Interviewer: What is the target, and where does the binder sit on it?

Designer: It is S-adenosylmethionine decarboxylase from a Candidatus Aenigmatarchaeota archaeon, possibly just one domain. The binder, a nanobody, sits on a mostly helical surface where charged and polar side chains mix with a few hydrophobic ones. Every structure and binding effect here comes from computation, not measurement.

Interviewer: The target sequence is: MRNISREYEKEATIVLYECAKFPKDFKEMIEILNNIAELANVRIVSYCEHQHSNGAKSLAAIVEESNINLSEWLEYNTFIVRISSCNPNSNFEKVKSYLEKRLECKESKIDERKVQLYLNK

The starting nanobody, numbered sequentially rather than by an antibody scheme, is: EVQLVESGGGLVQPGGSLRLSCAASGYSVDVYGSGWYRQAPGKGREFVAAINVADRITYADSVKGRFTISRDNSKNTVYLQMNSLRAEDTAVYYCAAGITSNFSPLYWGQGTQVTVSS

Backbone model:
């Protein structure tokens, strides 16, 4: 049996369905990223961006505690955020509530999981 | 459409107070970071104060202890309370929204003049 660490990674996937207000450009994508980081109590280290051939934007960020990924799925009017963090004070429900208002979506879903870490013997 | 309309500027004596207001439309002030910048004659635009979506507040060193930023979500308005005003506070004050990590706002108001003079 492995020795359980007090530290663990929290992961969440947040899906915003039927969004009426997508970010216009990467400046707005970065604004959303910064707000997510503030609400989740994580600090952005670096990020990269890519615009796909259909115009959809993707943004991937490294944060001190792990990472954040933003993806547009324009054909489905859907926005997807993936967050991981080792910070136990991260509040992904506040992030979900912010995104609902910011993107003006009709429905959203959050799936969370815990990635348990184990001490070495 | 995003619009920011500043008000509350004017002429005030040194040591006086003013409260600036920024009425926002086309968005909710609780889902964008908000802030104030100012531009004195012959100078570049400089940061004054900001409040983000998590209610974290930042001030420029030159205004700490004298200025207070606040947000009223029910009125969709951001305020800048300016106390102990000095001649060097004379500037056009701009409301801004959508502040990024580099304090490069997405949206700007048209500005309101603040003049501190005897």
């Amino acid at each position: 049996m492995r020795n359980i660490s007090r530290e663990y990674e929290k992961e969440a996937t947040i899906v915003l369905y039927e969004c009426a207000k997508f970010p216009k450009d990467f400046k707005e994508m970065i604004e959303i990223l910064n707000n997510i980081a503030e609400l989740a109590n994580v600090r952005i280290v670096s990020y990269c961006e890519h615009q796909h051939s259909n115009g959809a934007k993707s943004l991937a960020a490294i944060v001190e505690e792990s990472n954040i990924n933003l993806s547009e799925w324009l054909e489905y009017n859907t926005f997807i955020v993936r967050i991981s963090s080792c910070n136990p004070n991260s509040n992904f429900e506040k992030v979900k509530s912010y995104l609902e208002k910011r993107l003006e979506c009709k429905e959203s879903k959050i799936d969370e999981r815990k990635v348990q870490l184990y001490l070495n013997k | 459409e995003v619009q920011l309309v500043e008000s509350g500027g004017g002429l005030v004596q040194p040591g006086g107070s003013l409260r600036l207001s920024c009425a926002a439309s086309g968005y909710s002030v609780d889902v964008y970071g908000s802030g104030w910048y100012r531009q004195a004659p012959g100078k570049g635009r400089e940061f004054v104060a900001a409040i983000n979506v998590a209610d974290r507040i930042t001030y420029a060193d030159s205004v700490k202890g004298r200025f207070t930023i606040s947000r009223d979500n029910s009125k969709n308005t951001v305020y800048l309370q300016m106390n102990s005003l000095r001649a060097e506070d004379t500037a056009v004050y701009y409301c801004a929204a959508g502040i990024t990590s580099n304090f490069s706002p997405l949206y700007w108001g048209q500005g309101t003049q603040v003049t501190v003079s005897s």

Each design is compared with the parent sequence, meaning the best so far. What does Tyr32Arg in the binder's CDR1 do?

Designer: Computed binding goes down sharply. Tyr32 rests against the target's Glu31 and Arg102 and hydrogen-bonds to the latter, whereas the arginine variant has no reliable placement. Losing the ring and bringing two positive charges together may both contribute.

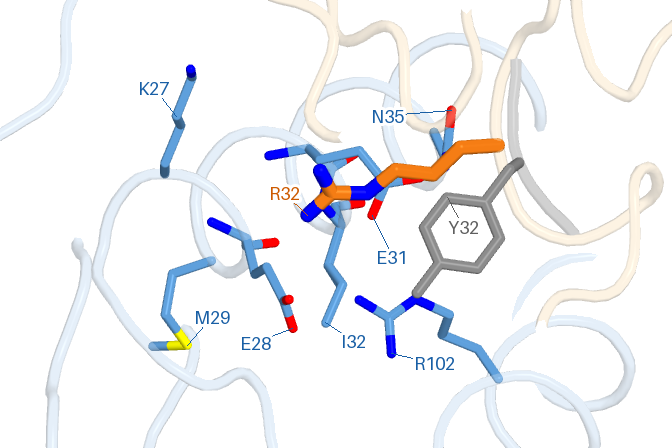
Tyr32Arg is overlaid on the parent's pose, with the old side chain gray, the new one orange, and target residues, including Glu28, Glu31 and Arg102, blue. Dashes in these pictures mark polar contacts in a single prediction; the text counts only contacts that most of the models share.

Interviewer: What about Ser101Arg in CDR3?

Designer: It ranks lower. Serine only grazes the target's Asn34, while arginine forms a salt bridge with its Glu38. That glutamate already pairs with the binder's Arg56, so another partner may not repay the cost of immobilizing a long side chain.

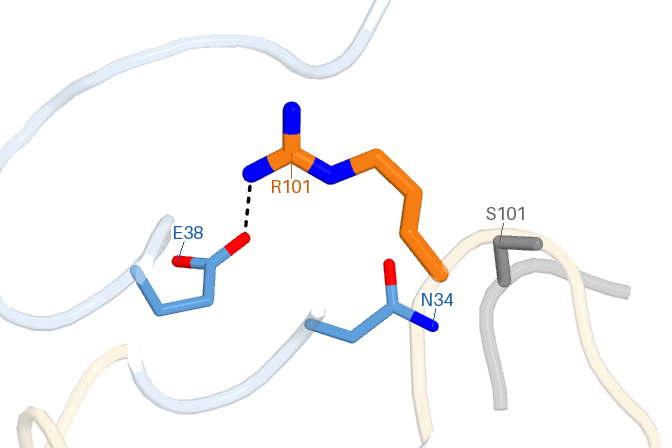
Ser101Arg is shown with target residues Asn34 and Glu38.

Interviewer: And Asn52Gly in CDR2 with Leu106Val in CDR3?

Designer: The pair is predicted to be very harmful. Asn52 hydrogen-bonds to the target's Glu38, and Leu106 lies across its Lys27, Glu28 and Glu31. With both shortened, no dependable binding arrangement emerges, and I cannot separate their effects.

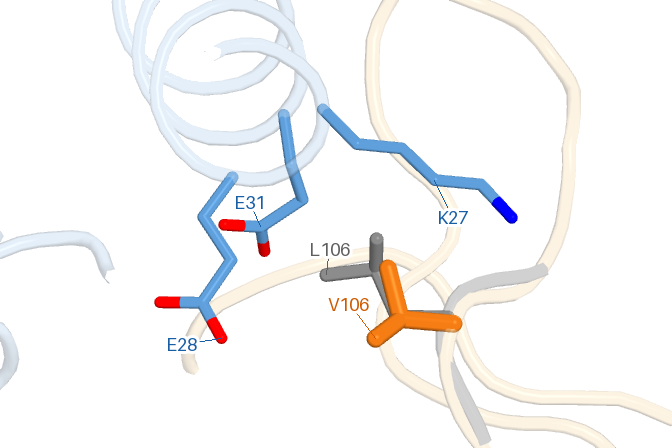
Leu106Val is overlaid on the parent's pose beside target Lys27, Glu28 and Glu31.

Interviewer: How does Tyr27Phe in CDR1 fare with Val53Phe in CDR2?

Designer: That design is far inferior by the score, and its position on the target is uncertain. In the parent sequence, Tyr27 just brushes the target's Lys21, while Val53 nestles against its Asn35 and Leu39. A ring may be too bulky at 53, though this pair alone cannot show that.

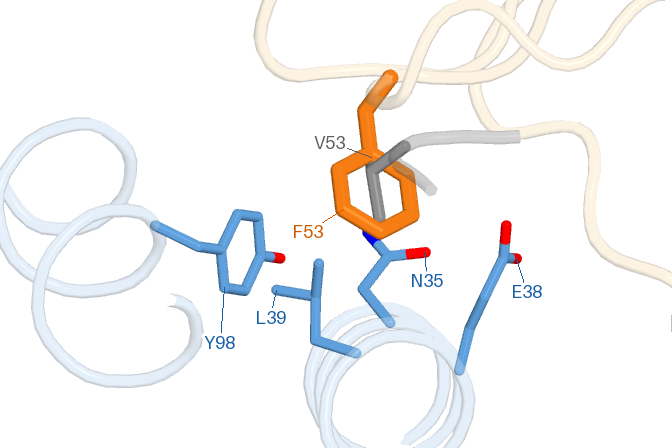
Val53Phe appears with target Asn35, Glu38, Leu39 and Tyr98.

Interviewer: What happens with Leu106Met?

Designer: Computed binding goes down. Methionine meets the same target residues as leucine, Lys27, Glu28 and Glu31, and the binder's Phe103 even gains contact with the target's Ile30. The contacts do not explain the decline, although methionine's greater flexibility could carry a cost.

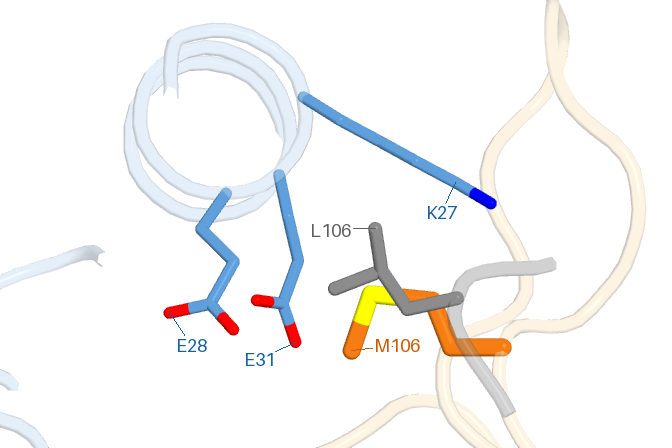
Leu106Met is shown beside target Lys27, Glu28 and Glu31.

Interviewer: And Phe103Leu, also in CDR3?

Designer: It ranks higher and becomes the parent sequence. Phenylalanine has no consistent target contact, but leucine settles against the target's Ile30 and Glu31. The binder's Thr100 and Ser104 also gain hydrogen bonds, to target Asn34 and Lys27 respectively. The smaller hydrophobic side chain probably lets the loop sit more snugly on the helix.

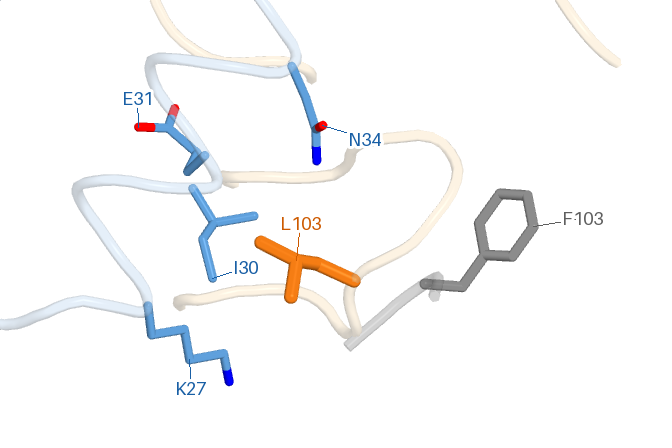
Phe103Leu appears with target Lys27, Ile30, Glu31 and Asn34.

Interviewer: With Leu103 in place, what does Tyr32Arg do?

Designer: It ranks far lower. Tyrosine's contacts with target Glu31 and Arg102 are given up, and again no trustworthy complex is predicted. Leu103 apparently cannot compensate.

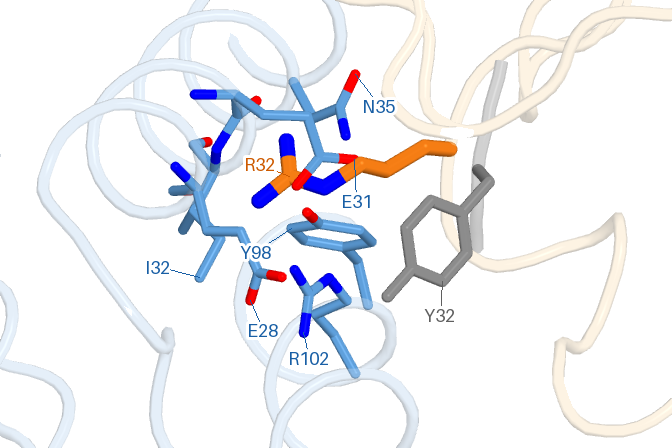
Tyr32Arg is overlaid on the parent's pose near target Glu28, Glu31, Tyr98 and Arg102.

Interviewer: What about Ile57Thr in CDR2 with Ile99Leu in CDR3?

Designer: Together they are predicted to be harmful. Position 57 makes no lasting target contact either way, and position 99 goes from none to skimming target Glu31 and Asn34. Meanwhile the binder's Thr100 loses its packing against those residues and its hydrogen bond to Asn34. Leu99 may disturb its neighbor, but neither change is tested alone.

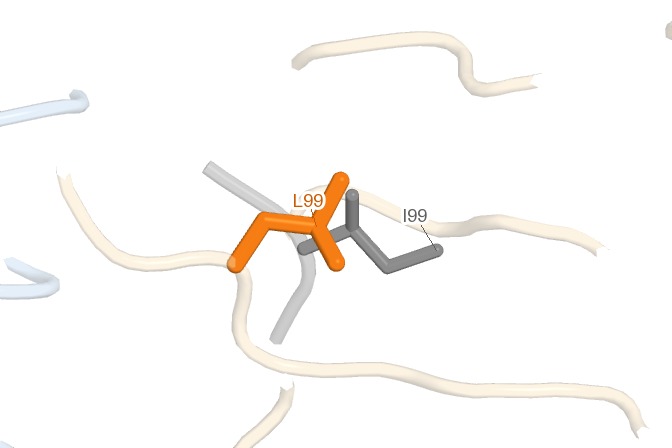
Ile99Leu is shown with no target residue near enough to draw.

Interviewer: How does Ala54Val in CDR2 fare?

Designer: Computed binding goes down steeply. Alanine touches the target's Glu38, and valine reaches its Leu39 as well, but the binder's Leu103 loses contact with target Ile30. Extra bulk here may shift the nanobody enough to loosen CDR3.

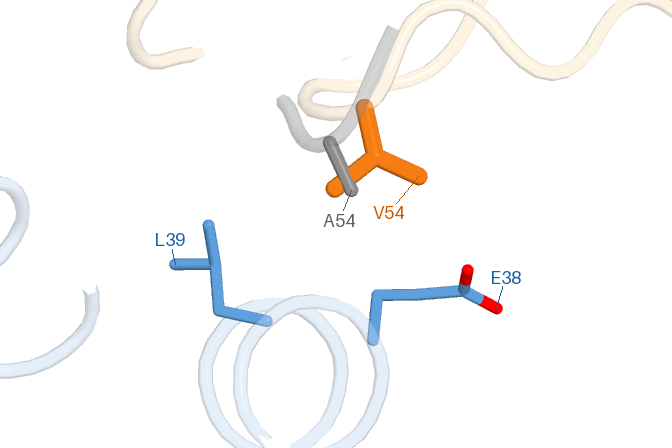
Ala54Val is shown against target Glu38 and Leu39.

Interviewer: And Ser104Gly in CDR3?

Designer: That design is inferior by the score. Serine hydrogen-bonds to the target's Lys27, while glycine keeps no stable contact. The missing bond, perhaps with a floppier loop, is the likely cause.

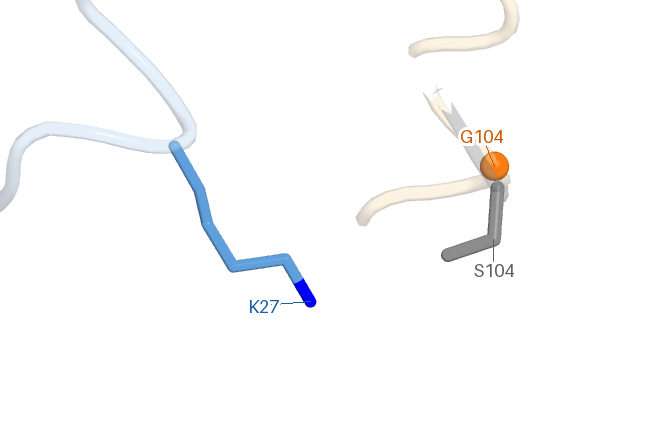
Ser104Gly appears beside target Lys27.

Interviewer: What comes of combining Val53Leu and Leu106Gln?

Designer: The combination ranks much lower and cannot be placed with confidence. It enlarges the side chain facing target Asn35 and Leu39, and puts a polar amide where leucine covers target Lys27, Glu28 and Glu31. Charged residues offer hydrocarbon stems for packing, which glutamine may suit less well, but either change could be responsible.

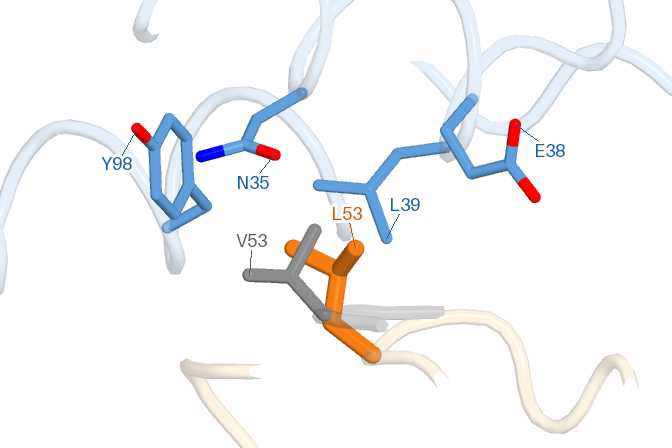
Val53Leu is shown with target Asn35, Glu38, Leu39 and Tyr98.

Interviewer: What about Tyr32Arg together with Asn102Ile in CDR3?

Designer: Computed binding goes up, and both changes join Leu103 in the parent sequence. Asn102 hydrogen-bonds to target Asn34, whereas isoleucine fits against target Ile30, Asn34, Ile44 and Tyr47, a largely hydrophobic patch. Arg32 now forms salt bridges with target Glu28 and Glu31, although it sits near the like-charged Arg102, tyrosine's former partner.

Elsewhere, the binder's Val31 and Ser101 gain hydrogen bonds to target Asn35 and Asn34 respectively. Its Thr100 loses the bond to Asn34, and its Asn52 and Arg56 lose their polar links to target Glu38. Since Tyr32Arg alone ranks far lower on the same parent, Ile102 makes the difference, probably by anchoring CDR3.

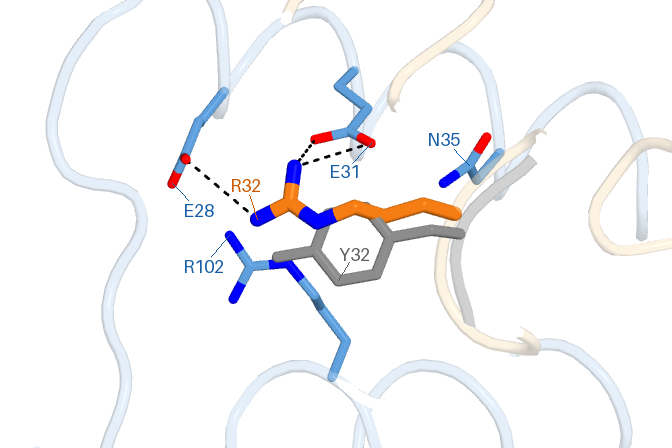
Tyr32Arg appears with target Glu28, Glu31, Asn35 and Arg102.

Interviewer: What does Thr100Ser do in CDR3?

Designer: It is predicted to be harmless but no better, so threonine stays. Threonine contacts target Glu31 and Asn34, while serine keeps only Asn34, and the binder's Ser101 drops a hydrogen bond to that residue. The methyl group seems dispensable.

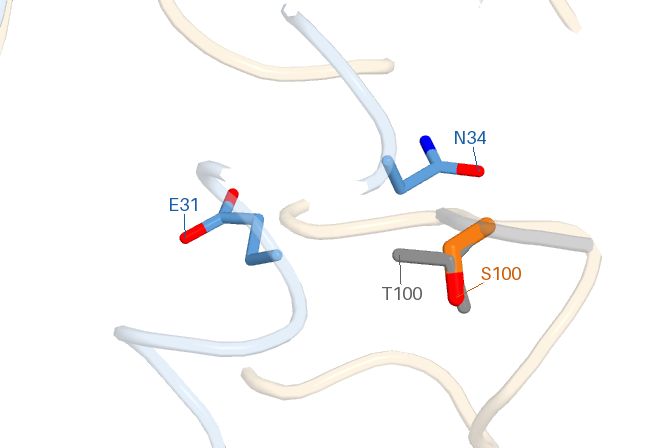
Thr100Ser is shown beside target Glu31 and Asn34.

Interviewer: And Ser28Pro in CDR1 with Gly98Leu in CDR3?

Designer: By the score, that design is greatly inferior. Proline gives up serine's faint contact with target Lys101, and leucine presses on target Glu31, which glycine hardly reaches. The binder regains its polar links to target Glu38, and its Arg32 now lies against target Arg102. However, its Gly26 and Val31 lose backbone hydrogen bonds to target Lys21 and Asn35, and Thr100 comes off Glu31. Either proline's rigidity or leucine's bulk could be displacing the loops.

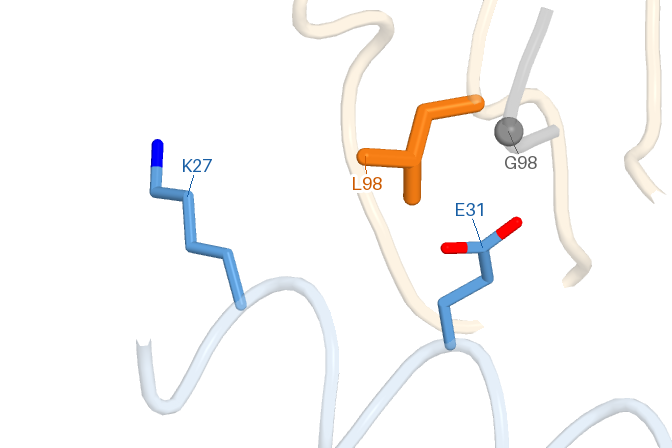
Gly98Leu appears with target Lys27 and Glu31.

Interviewer: How about Asp55Gly in CDR2?

Designer: It ranks about level and is not kept. Neither residue engages the target steadily, and although the binder's Ala54 loses contact with target Glu38, that seems to matter little.

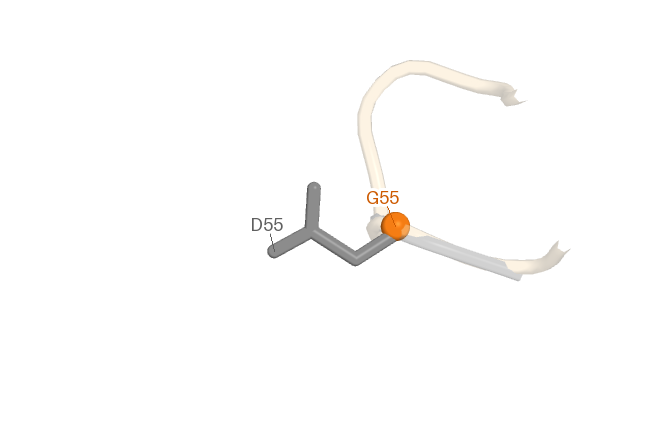
Asp55Gly is shown with no target residue within drawing range.

Interviewer: What happens with Asp30Gln in CDR1?

Designer: Computed binding is essentially unchanged, and aspartate stays. Its packing and salt bridge with target Lys101 give way to a glancing contact. Salt bridges exposed to water often contribute little, which may apply here.

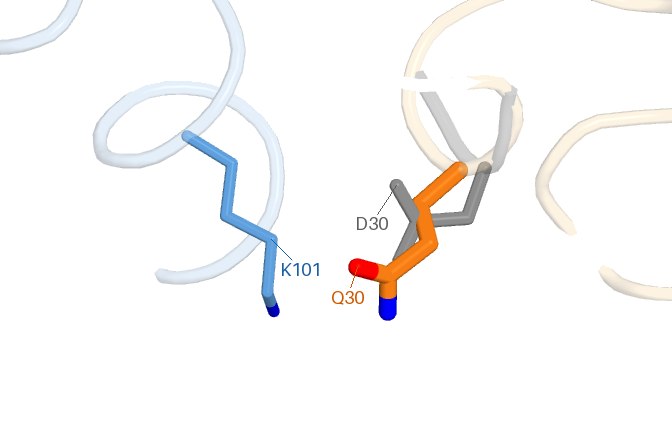
Asp30Gln appears beside target Lys101.

Interviewer: And Tyr27Phe by itself?

Designer: It is predicted to be harmless, with no gain to carry forward. Either ring only brushes target Lys21, so the hydroxyl seems unimportant. That points toward Val53Phe as the problem in the earlier pair, though the parent sequence differs.

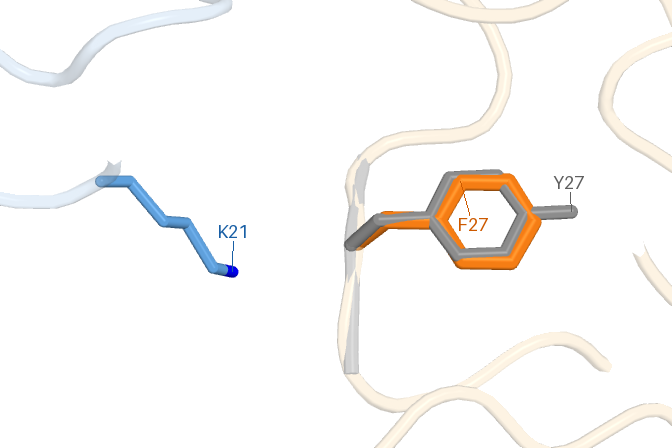
Tyr27Phe is shown near target Lys21.

Interviewer: What about Asp55Gly with Ile102Asn?

Designer: That design ranks far lower, with no reliable bound arrangement. A polar amide replaces the isoleucine lying against target Ile30, Asn34, Ile44 and Tyr47. Because Asp55Gly alone is neutral, losing Ile102 is the likely cause, in line with the other designs that pair Arg32 with Asn102.

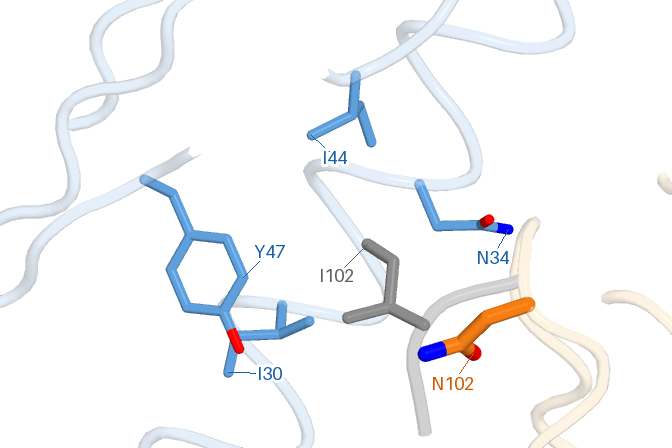
Ile102Asn is overlaid on the parent's pose beside target Ile30, Asn34, Ile44 and Tyr47.

Interviewer: Which design is best overall?

Designer: The one carrying Tyr32Arg, Asn102Ile and Phe103Leu. It ranks far higher than the start, and its interface is predicted with confidence. Its sequence is: EVQLVESGGGLVQPGGSLRLSCAASGYSVDVRGSGWYRQAPGKGREFVAAINVADRITYADSVKGRFTISRDNSKNTVYLQMNSLRAEDTAVYYCAAGITSILSPLYWGQGTQVTVSS

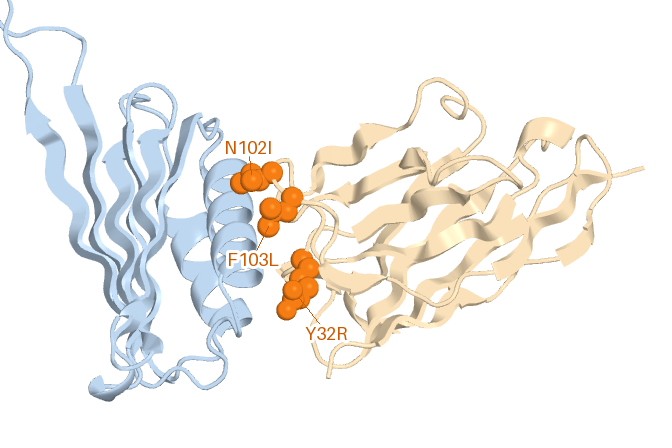
The whole final complex shows the target in pale blue and the binder in pale orange, with the side chains from Tyr32Arg, Asn102Ile and Phe103Leu as orange spheres.

Interviewer: So what does this target want from a binder?

Designer: The predictions favor aliphatic side chains in CDR3: isoleucine at 102 for the target's Ile30, Ile44 and Tyr47, leucine over phenylalanine at 103, and leucine over methionine at 106, along target Lys27, Glu28 and Glu31. Between them, serine is preferred to arginine at 101 and to glycine at 104.

In CDR1, Val31 rests against target Tyr98, Lys101 and Arg102. Arg32 pairs with target Glu28 and Glu31, but is favored only alongside Ile102, and whether it beats tyrosine in that setting is untested. In CDR2, compact Val53 and Ala54 appear to suit the surface around target Leu39. Binder positions 27, 30, 55 and 100 tolerate the single changes tried.

The predictions argue against extra bulk at 54 and probably 53, against Arg32 without its hydrophobic partner, and against assuming that another salt bridge will help. Close hydrophobic fit, supported by hydrogen bonds, seems to matter more to computed binding here.